Target, the VWFA domain of the uncharacterized Pseudomonas aeruginosa protein PA0525: DLACLLLADLSMSTEAYLDDQRRVIDSIVDSLLLFGEALQALGDPFALYGFSSVRRQQVRWQVLKDFDEGYGGEVRGRVLALSPGYYTRMGAAIRRASQVLGGQPQKRRLLLLLSDGKPNDLDRYEGRYGIEDTRQAVIEARSQGLVPFCITIDKEAADYLPYLFGADGFALVERAGQLPERLLQLYRRL

Starting binder, a 122-residue nanobody: QVQLQESGGGLVQPGGSLRLSCAASGFSIDGYGMSWVRQAPGEGREWVSSISSVGFLAYYADSVKGRFTIARDNVKNTLYLLMDSLKSDDTAVYYCAKGYIYGGGKITYEYWGQGTQVTVSS

The two are predicted to dock like this:
């Protein structure tokens, strides 16, 4: 009795190659596809969302698969067509995802966040900073009975994720190329 | 500035074939997934096919699976749609698209071409 919303931070893909032939966005796409195939086969209710911003004030909320949509060719095609973003507004994204996931009837409601960096330094909110806003968003999600969990490739994650998600609320994936397999492994244990 | 220009449409008999091209300028398609979307008269837009950044993975709408092939030539910076066994139901304006987004309560793409008309009639 589990519903899962996977929220991909598309900004994590704009600035880095993993090696000569792969970028961060390629690993995100692989992760979304593998996750979708696995959850479809298991019959677990799930949604796939992305978030990014082209401009500091224009957040793009990208529905790849809503909960009541079938996981078919069109959803897979949307995932293949993702473009990198430039900025991250993680707190706002978590709140919007919490609203969608909170509407699901299942007893366990897992919010999985894929992120590649700190929420604060490149995405400035007017009058607020990303780390504190993100922490509050996680607190709000938990108060609704949701289970937020962050999966990241940011090697500096220990500097901020324990503050945001708690010591047991995140996992570091050392190489982005491992992300597809690690995401599924983590889902099975959560 | 990202620009996409489709070509290769036309009038064809049922059972016929066409090859659509989408020339990209202002960016390299190398490194991006690309899509074809069509719109029949009086209908909404229908996703047709998408291809991964390097071309090894592609998906198709059920209505065209087995008959259409999406392809890319990253050197020529061009996306293709090879259409075989065309049916009257395939009559539509075909668009090349980049950058999936969701806005205004509907699925759309960040960049679109102007479209090319395909008409299948006996």
């Amino acid at each position: 009795d589990l519903a899962c919303l996977l929220l991909a931070d598309l900004s994590m893909s704009t600035e880095a190659y993993l090696d000569d032939q792969r970028r961060v966005i390629d690993s995100i796409v692989d992760s979304l596809l593998l996750f979708g195939e696995a959850l479809q086969a298991l019959g677990d209710p799930f949604a796939l969302y992305g978030f990014s911003s082209v401009r500091r004030q224009q957040v793009r909320w990208q529905v790849l698969k809503d909960f009541d949509e079938g996981y078919g060719g069109e959803v897979r095609g949307r995932v293949l067509a993702l473009s990198p973003g430039y900025y991250t507004r993680m707190g706002a994204a978590i709140r919007r995802a919490s609203q969608v996931l909170g509407g699901q009837p299942q007893k366990r409601r897992l919010l999985l966040l894929l992120s590649d960096g700190k929420p604060n330094d490149l995405d400035r909110y007017e009058g607020r900073y990303g780390i504190e806003d993100t922490r509050q968003a996680v607190i709000e999600a938990r108060s609704q009975g949701l289970v937020p969990f962050c999966i990241t490739i940011d090697k500096e994650a220990a500097d901020y994720l324990p503050y945001l998600f708690g010591a047991d609320g995140f996992a570091l994936v050392e190489r982005a190329g491992q992300l597809p397999e690690r995401l599924l492994q983590l889902y099975r244990r959560l | 500035q990202v620009q996409l220009q489709e070509s290769g449409g036309g009038l064809v008999q049922p059972g016929g074939s066409l090859r659509l091209s989408c020339a990209a300028s202002g960016f390299s398609i190398d490194g991006y997934g690309m899509s074809w979307v069509r719109q029949a008269p009086g209908e909404g837009r229908e996703w047709v096919s998408s291809i991964s950044s390097v071309g090894f993975l592609a998906y198709y709408a059920d209505s065209v699976k087995g008959r259409f092939t999406i392809a890319r030539d990253n050197v020529k910076n061009t996306l293709y749609l090879l259409m075989d066994s065309l049916k009257s139901d395939d009559t539509a304006v075909y668009y090349c698209a980049k950058g999936y987004i969701y806005g205004g309560g509907k699925i759309t793409y960040e960049y679109w071409g102007q479209g090319t008309q395909v008409t299948v009639s006996s």

The site combines a target helix running from G73 to A81, a strand from R60 to L64, and the loop residue R23. The binder meets the helix with framework W47 and CDR2 residues S50, S52 and Y59. Its CDR3 reaches the strand, with Y100 touching both strand and helix.

All structures and binding effects here are inferred by computation, not measured. Numbering is sequential along each chain, and each variant is compared with the parent sequence, the best design up to that point.

## Y to W at position 59

In our computational screen, Y to W at position 59 is predicted to weaken binding greatly. The binder's Y59 rests against R76 and L80 on the target helix. The variant has no reliable pose, so we can only suspect that the larger indole fits this surface poorly.

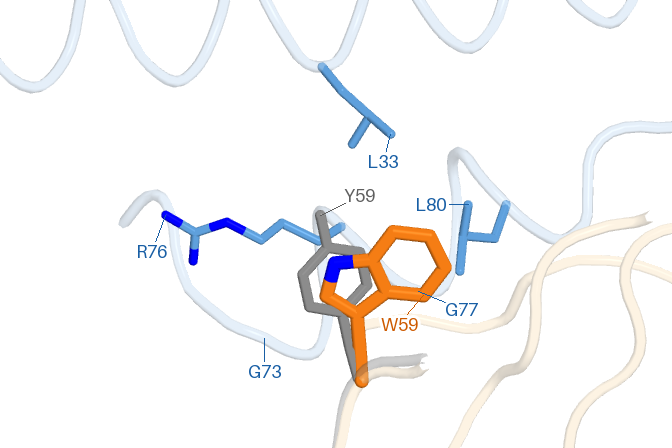
Y to W at position 59 on the parent pose, with the old side chain gray, the new one orange, and target residues including R76 and L80 blue. Throughout, dashed lines are the polar contacts of just the one model drawn; the text follows the consensus of the predictions, so the two can differ.

## S to P at position 53

The short version for S to P at position 53: much worse predicted binding. This CDR2 serine only grazes target R23 and D26, and the variant cannot be placed with confidence. Proline restricts the backbone and removes an amide hydrogen, so the cost may lie in loop shape.

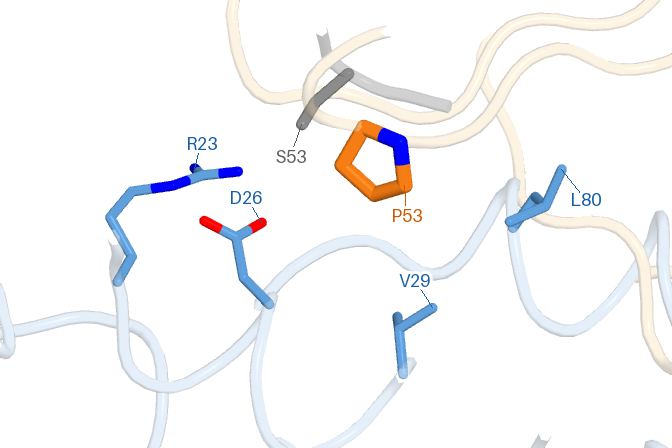
S to P at position 53 on the parent pose, with target R23, D26, V29 and L80.

## L to W at position 57

Computationally, the binder carrying L to W at position 57 binds less well than the parent sequence. In CDR2, L57 lightly touches target L33 and L80. A larger hydrophobic group could in principle cover those leucines better, but no dependable pose emerges, and tryptophan may be too bulky.

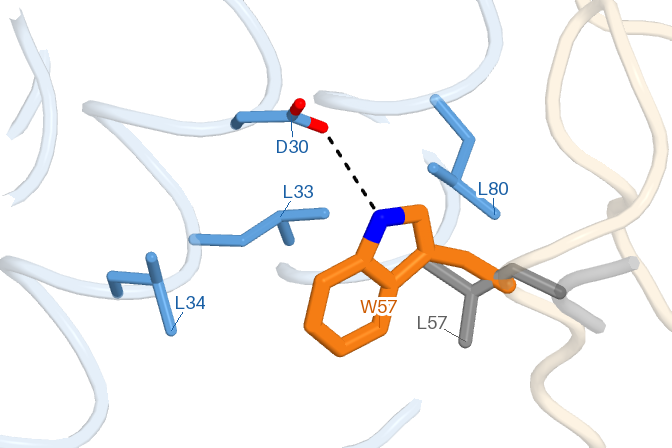
L to W at position 57, with target D30, L33, L34 and L80.

## S to L at position 52

When you put S to L at position 52 into the binder, predicted affinity falls sharply. The small serine sits against target L80. The variant's placement is uncertain, but the gap may be too narrow for leucine, despite the hydrophobic partner.

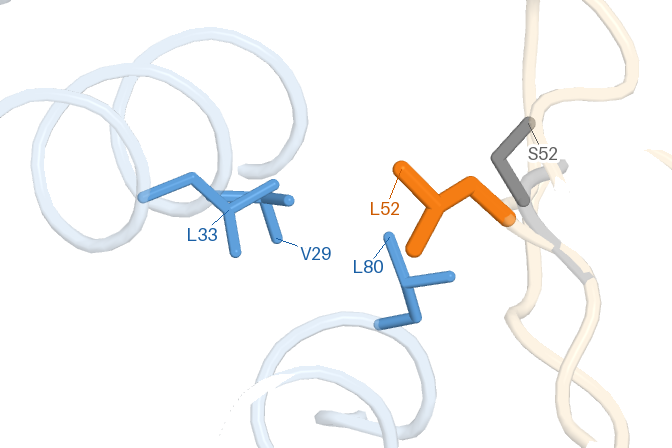
S to L at position 52 on the parent pose, with target V29, L33 and L80.

## G to S at position 31

Our screen predicts that G to S at position 31 weakens binding substantially. In CDR1, the G31 backbone hydrogen-bonds to target R23. The variant's contacts are unresolved, though glycine may allow a backbone conformation that serine adopts less easily.

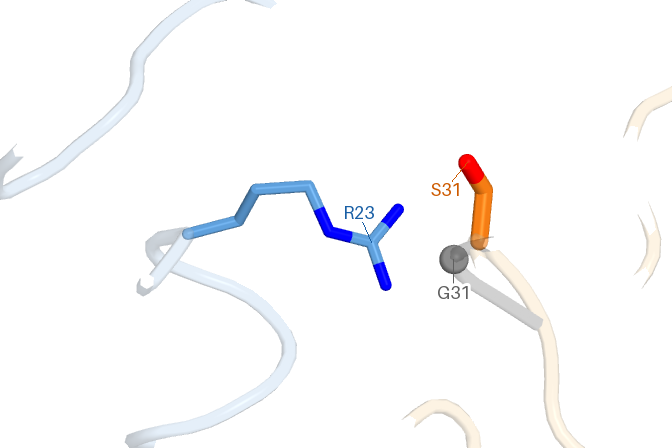
G to S at position 31 on the parent pose, with target R23.

## T to S at position 108

In short, T to S at position 108 is predicted to improve binding, and this variant becomes the parent sequence. The mutation removes a methyl group in CDR3. Neither residue keeps steady contact with the target, so the contacts do not explain the gain.

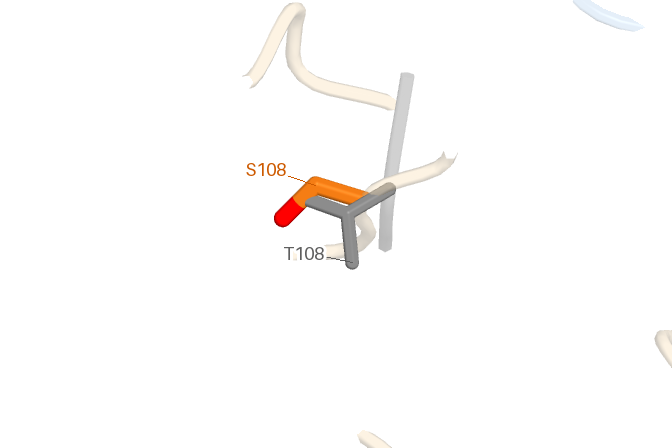
T to S at position 108, with no target residue near enough to draw.

## S to V at position 52

Computationally, the binder with S to V at position 52 compares very unfavorably with the parent sequence. No trustworthy pose shows what replaces serine's contact with target L80. Valine is smaller than leucine yet also costly, suggesting that this position needs serine's small size, its hydroxyl, or both.

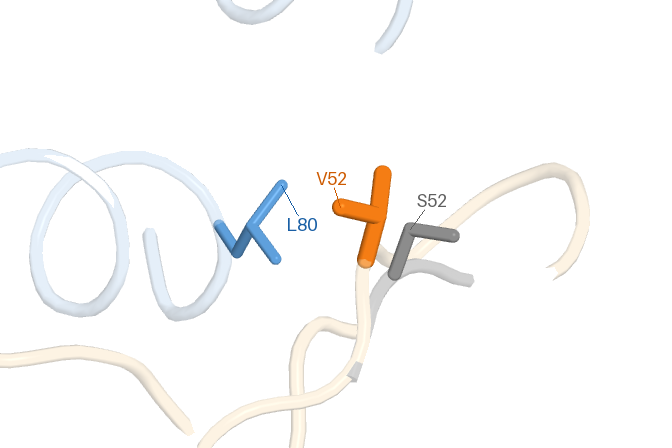
S to V at position 52 on the parent pose, with target L80.

## E to T at position 110

With E to T at position 110 in the binder, expected affinity drops steeply. This CDR3 glutamate lies against target R60 and forms a salt bridge with it. Threonine is shorter and neutral, so losing that pairing is a plausible cause, although the variant's pose is uncertain.

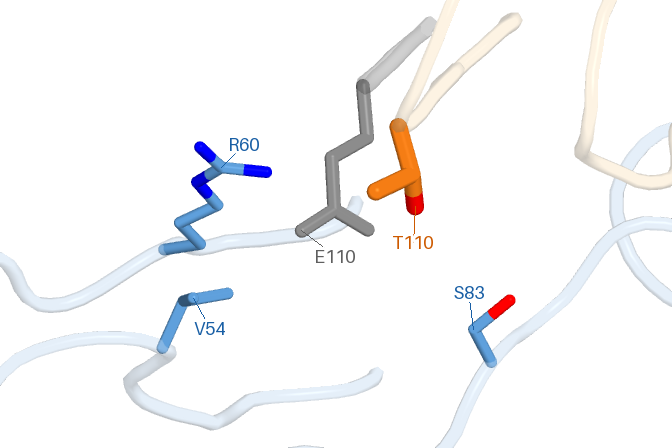
E to T at position 110 on the parent pose, with target V54, R60 and S83.

## Y to H at position 59

In our screen, Y to H at position 59 is predicted to weaken binding severely. Histidine still meets target R76 and L80, as tyrosine does, so the partners alone do not explain the loss. Its smaller, more polar ring may cover them less effectively.

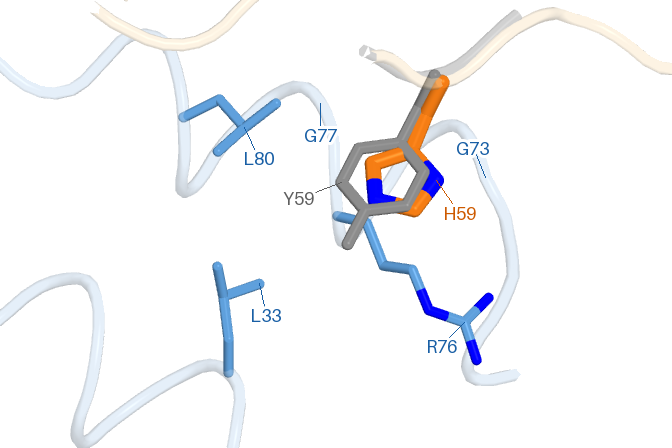
Y to H at position 59, with target residues including R76, G77 and L80.

## Y to R at position 102

The short version for Y to R at position 102: binding is predicted to be far weaker. The CDR3 tyrosine leans on target V63, while the variant has no well-defined pose. A positive side chain may be unwelcome at a site that already presents target R60 and R78.

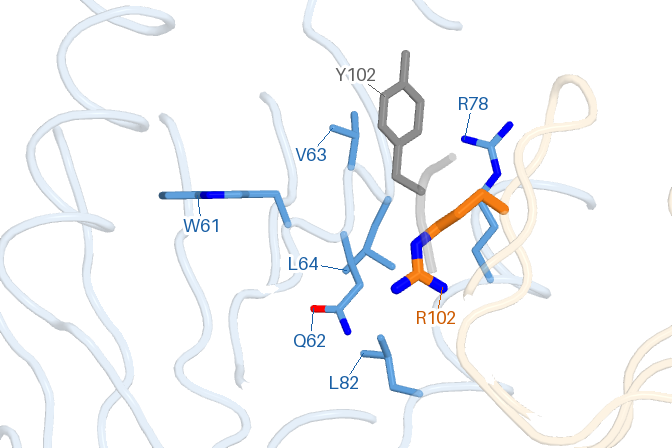
Y to R at position 102 on the parent pose, with target residues including Q62, V63 and R78.

## K to E at position 98

Computationally, the binder carrying K to E at position 98 binds worse than the parent sequence. In CDR3, K98 only brushes target S83, whereas glutamate hydrogen-bonds to it and forms a salt bridge with target R60.

The pose also shifts. Binder G33 gains a backbone hydrogen bond to target S83, and binder L57 and Y59 settle against target L80 and L33, respectively. However, binder S50 loses contact with target L80, and binder Y100 loses both its hydrogen bond to the target's V63 backbone and its packing against L64. These losses appear to outweigh the gains.

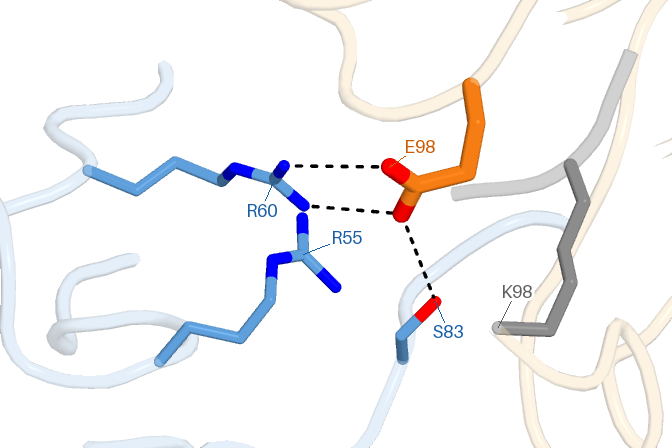
K to E at position 98, with target R55, R60 and S83.

## G to E at position 103

When you put G to E at position 103 into the binder, predicted affinity rises, and the mutation joins S108 in the parent sequence. The CDR3 glycine has no lasting target contact, but glutamate forms a salt bridge with target R60. Binder Y100 also gains packing against target V63, and binder Y102 gains a backbone hydrogen bond to target Q62. Reaching the arginine from here may steady the loop along the strand.

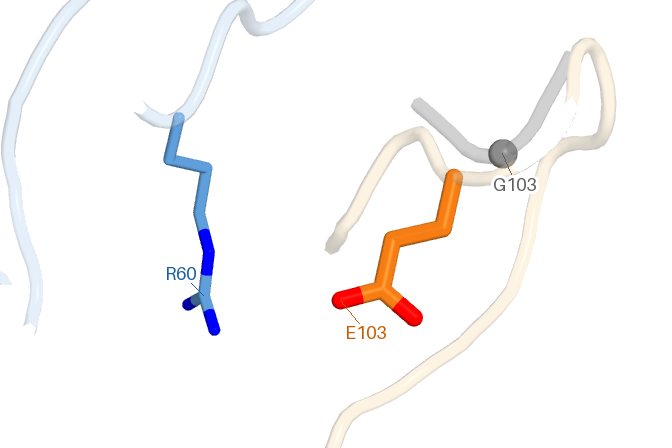
G to E at position 103, with target R60.

## I to P at position 107

Our screen predicts that I to P at position 107 strengthens binding, and it is carried forward with E103 and S108. Isoleucine only skims target R78 in the parent sequence, whereas proline packs against it. The compact ring may fit the arginine better and may also stiffen CDR3 in a useful shape.

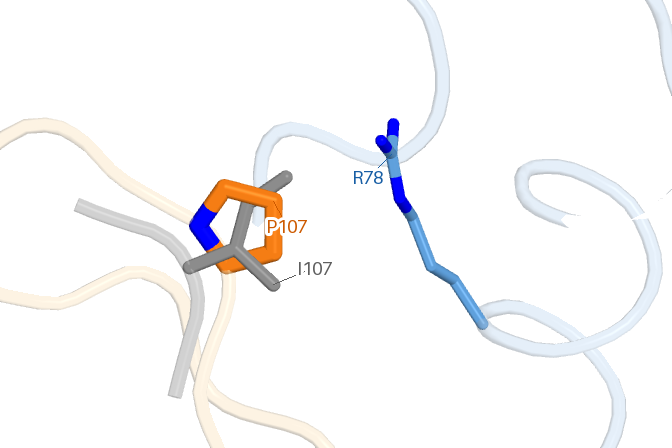
I to P at position 107, with target R78.

## Y to L at position 59

In short, Y to L at position 59 is expected to make binding much worse. Leucine keeps the contacts with target R76 and L80, and binder I101 adds one with target Q62, so no lost partner accounts for the result. A flat aromatic ring may suit the arginine better than a branched aliphatic chain.

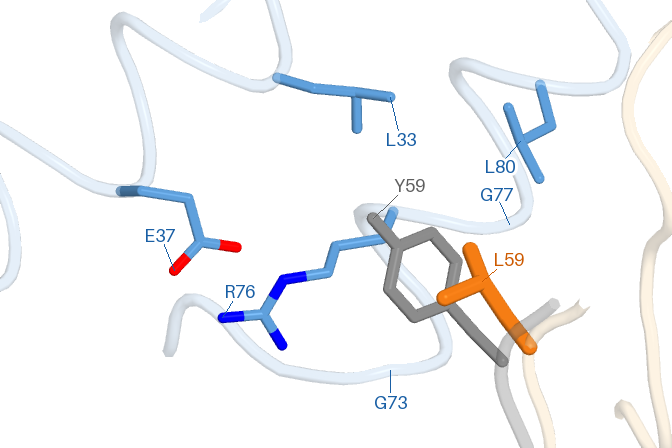
Y to L at position 59, with target residues including L33, R76 and L80.

## Y to N at position 102

Computationally, the binder carrying Y to N at position 102 binds comparably to the parent sequence, which stays as it is. Both residues lie against target Q62 and V63. Tyrosine's backbone hydrogen bond to Q62 gives way to a bond from asparagine to the V63 backbone, while binder Y100 loses its packing there. The changes seem to balance, suggesting that the ring is dispensable.

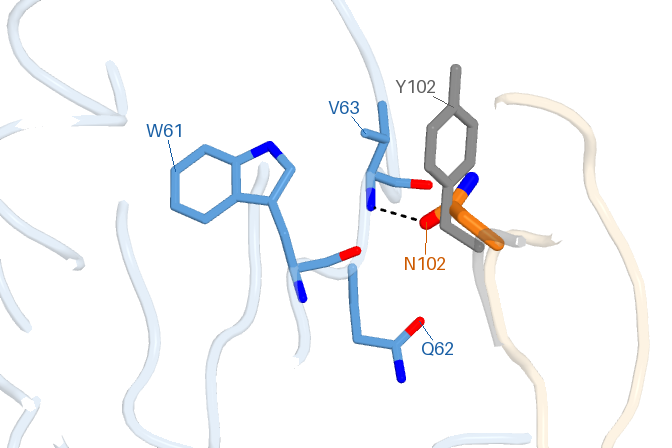
Y to N at position 102, with target W61, Q62 and V63.

## L to Q at position 57

With L to Q at position 57 in the binder, predicted affinity holds about level, and the parent sequence keeps leucine. Glutamine retains the faint contacts with target L33 and L80 and also grazes D30. This peripheral position seems to accept polarity more readily than tryptophan's bulk.

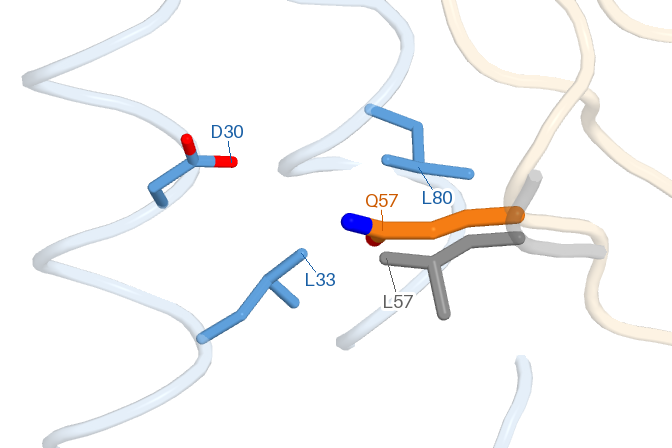
L to Q at position 57, with target D30, L33 and L80.

## I to L at position 101

In our screen, I to L at position 101 is predicted to leave binding essentially unchanged, and it is not carried forward. Either CDR3 residue rests on target R60, so the branching difference between these isomers appears to matter little.

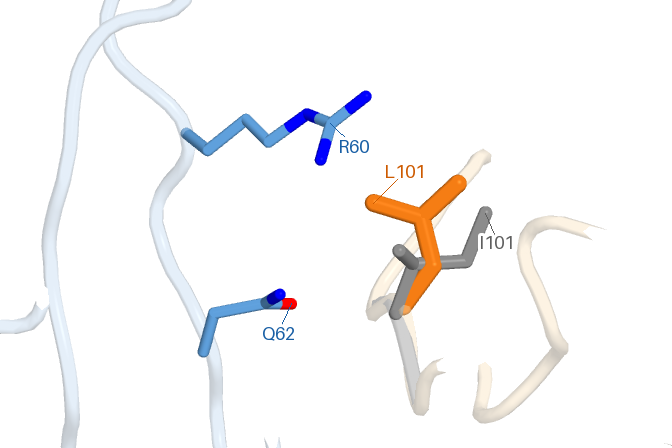
I to L at position 101, with target R60 and Q62.

## What the predictions favor

The best design overall: QVQLQESGGGLVQPGGSLRLSCAASGFSIDGYGMSWVRQAPGEGREWVSSISSVGFLAYYADSVKGRFTIARDNVKNTLYLLMDSLKSDDTAVYYCAKGYIYEGGKPSYEYWGQGTQVTVSS

It combines G to E at position 103, I to P at position 107 and T to S at position 108. Its interface is modelled with confidence, and its predicted binding is far better than the starting binder's.

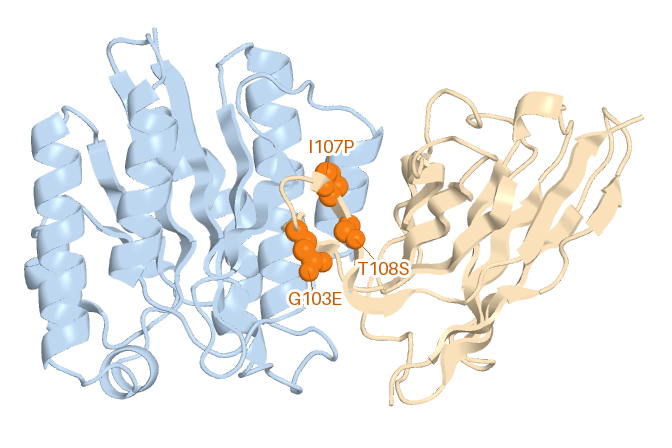
The whole final complex, with the target pale blue, the binder pale orange and side chains that differ from the start as orange spheres.

Against the target helix, the predictions favor a small serine at binder position 52 and tyrosine at 59, where tryptophan, histidine and leucine all fare much worse. Binder W47 and S50 also cover the helix, and Y100 links it to the strand through packing and hydrogen bonds, though no variant tests these three directly.

In CDR3, the predictions favor proline at 107 against target R78, serine at 108, and glutamate at 103 and 110. Both glutamates pair with target R60 in earlier models, but neither salt bridge appears in the final one, so their exact role is uncertain. There is latitude for leucine or glutamine at binder position 57, isoleucine or leucine at 101, and tyrosine or asparagine at 102.

The binder changes the predictions disfavor are larger hydrophobic residues at 52 and 57, serine at 31, proline at 53, arginine at 102 and glutamate at 98. An added charge pair seems worthwhile only when the binder's Y100 keeps its hold on the target strand.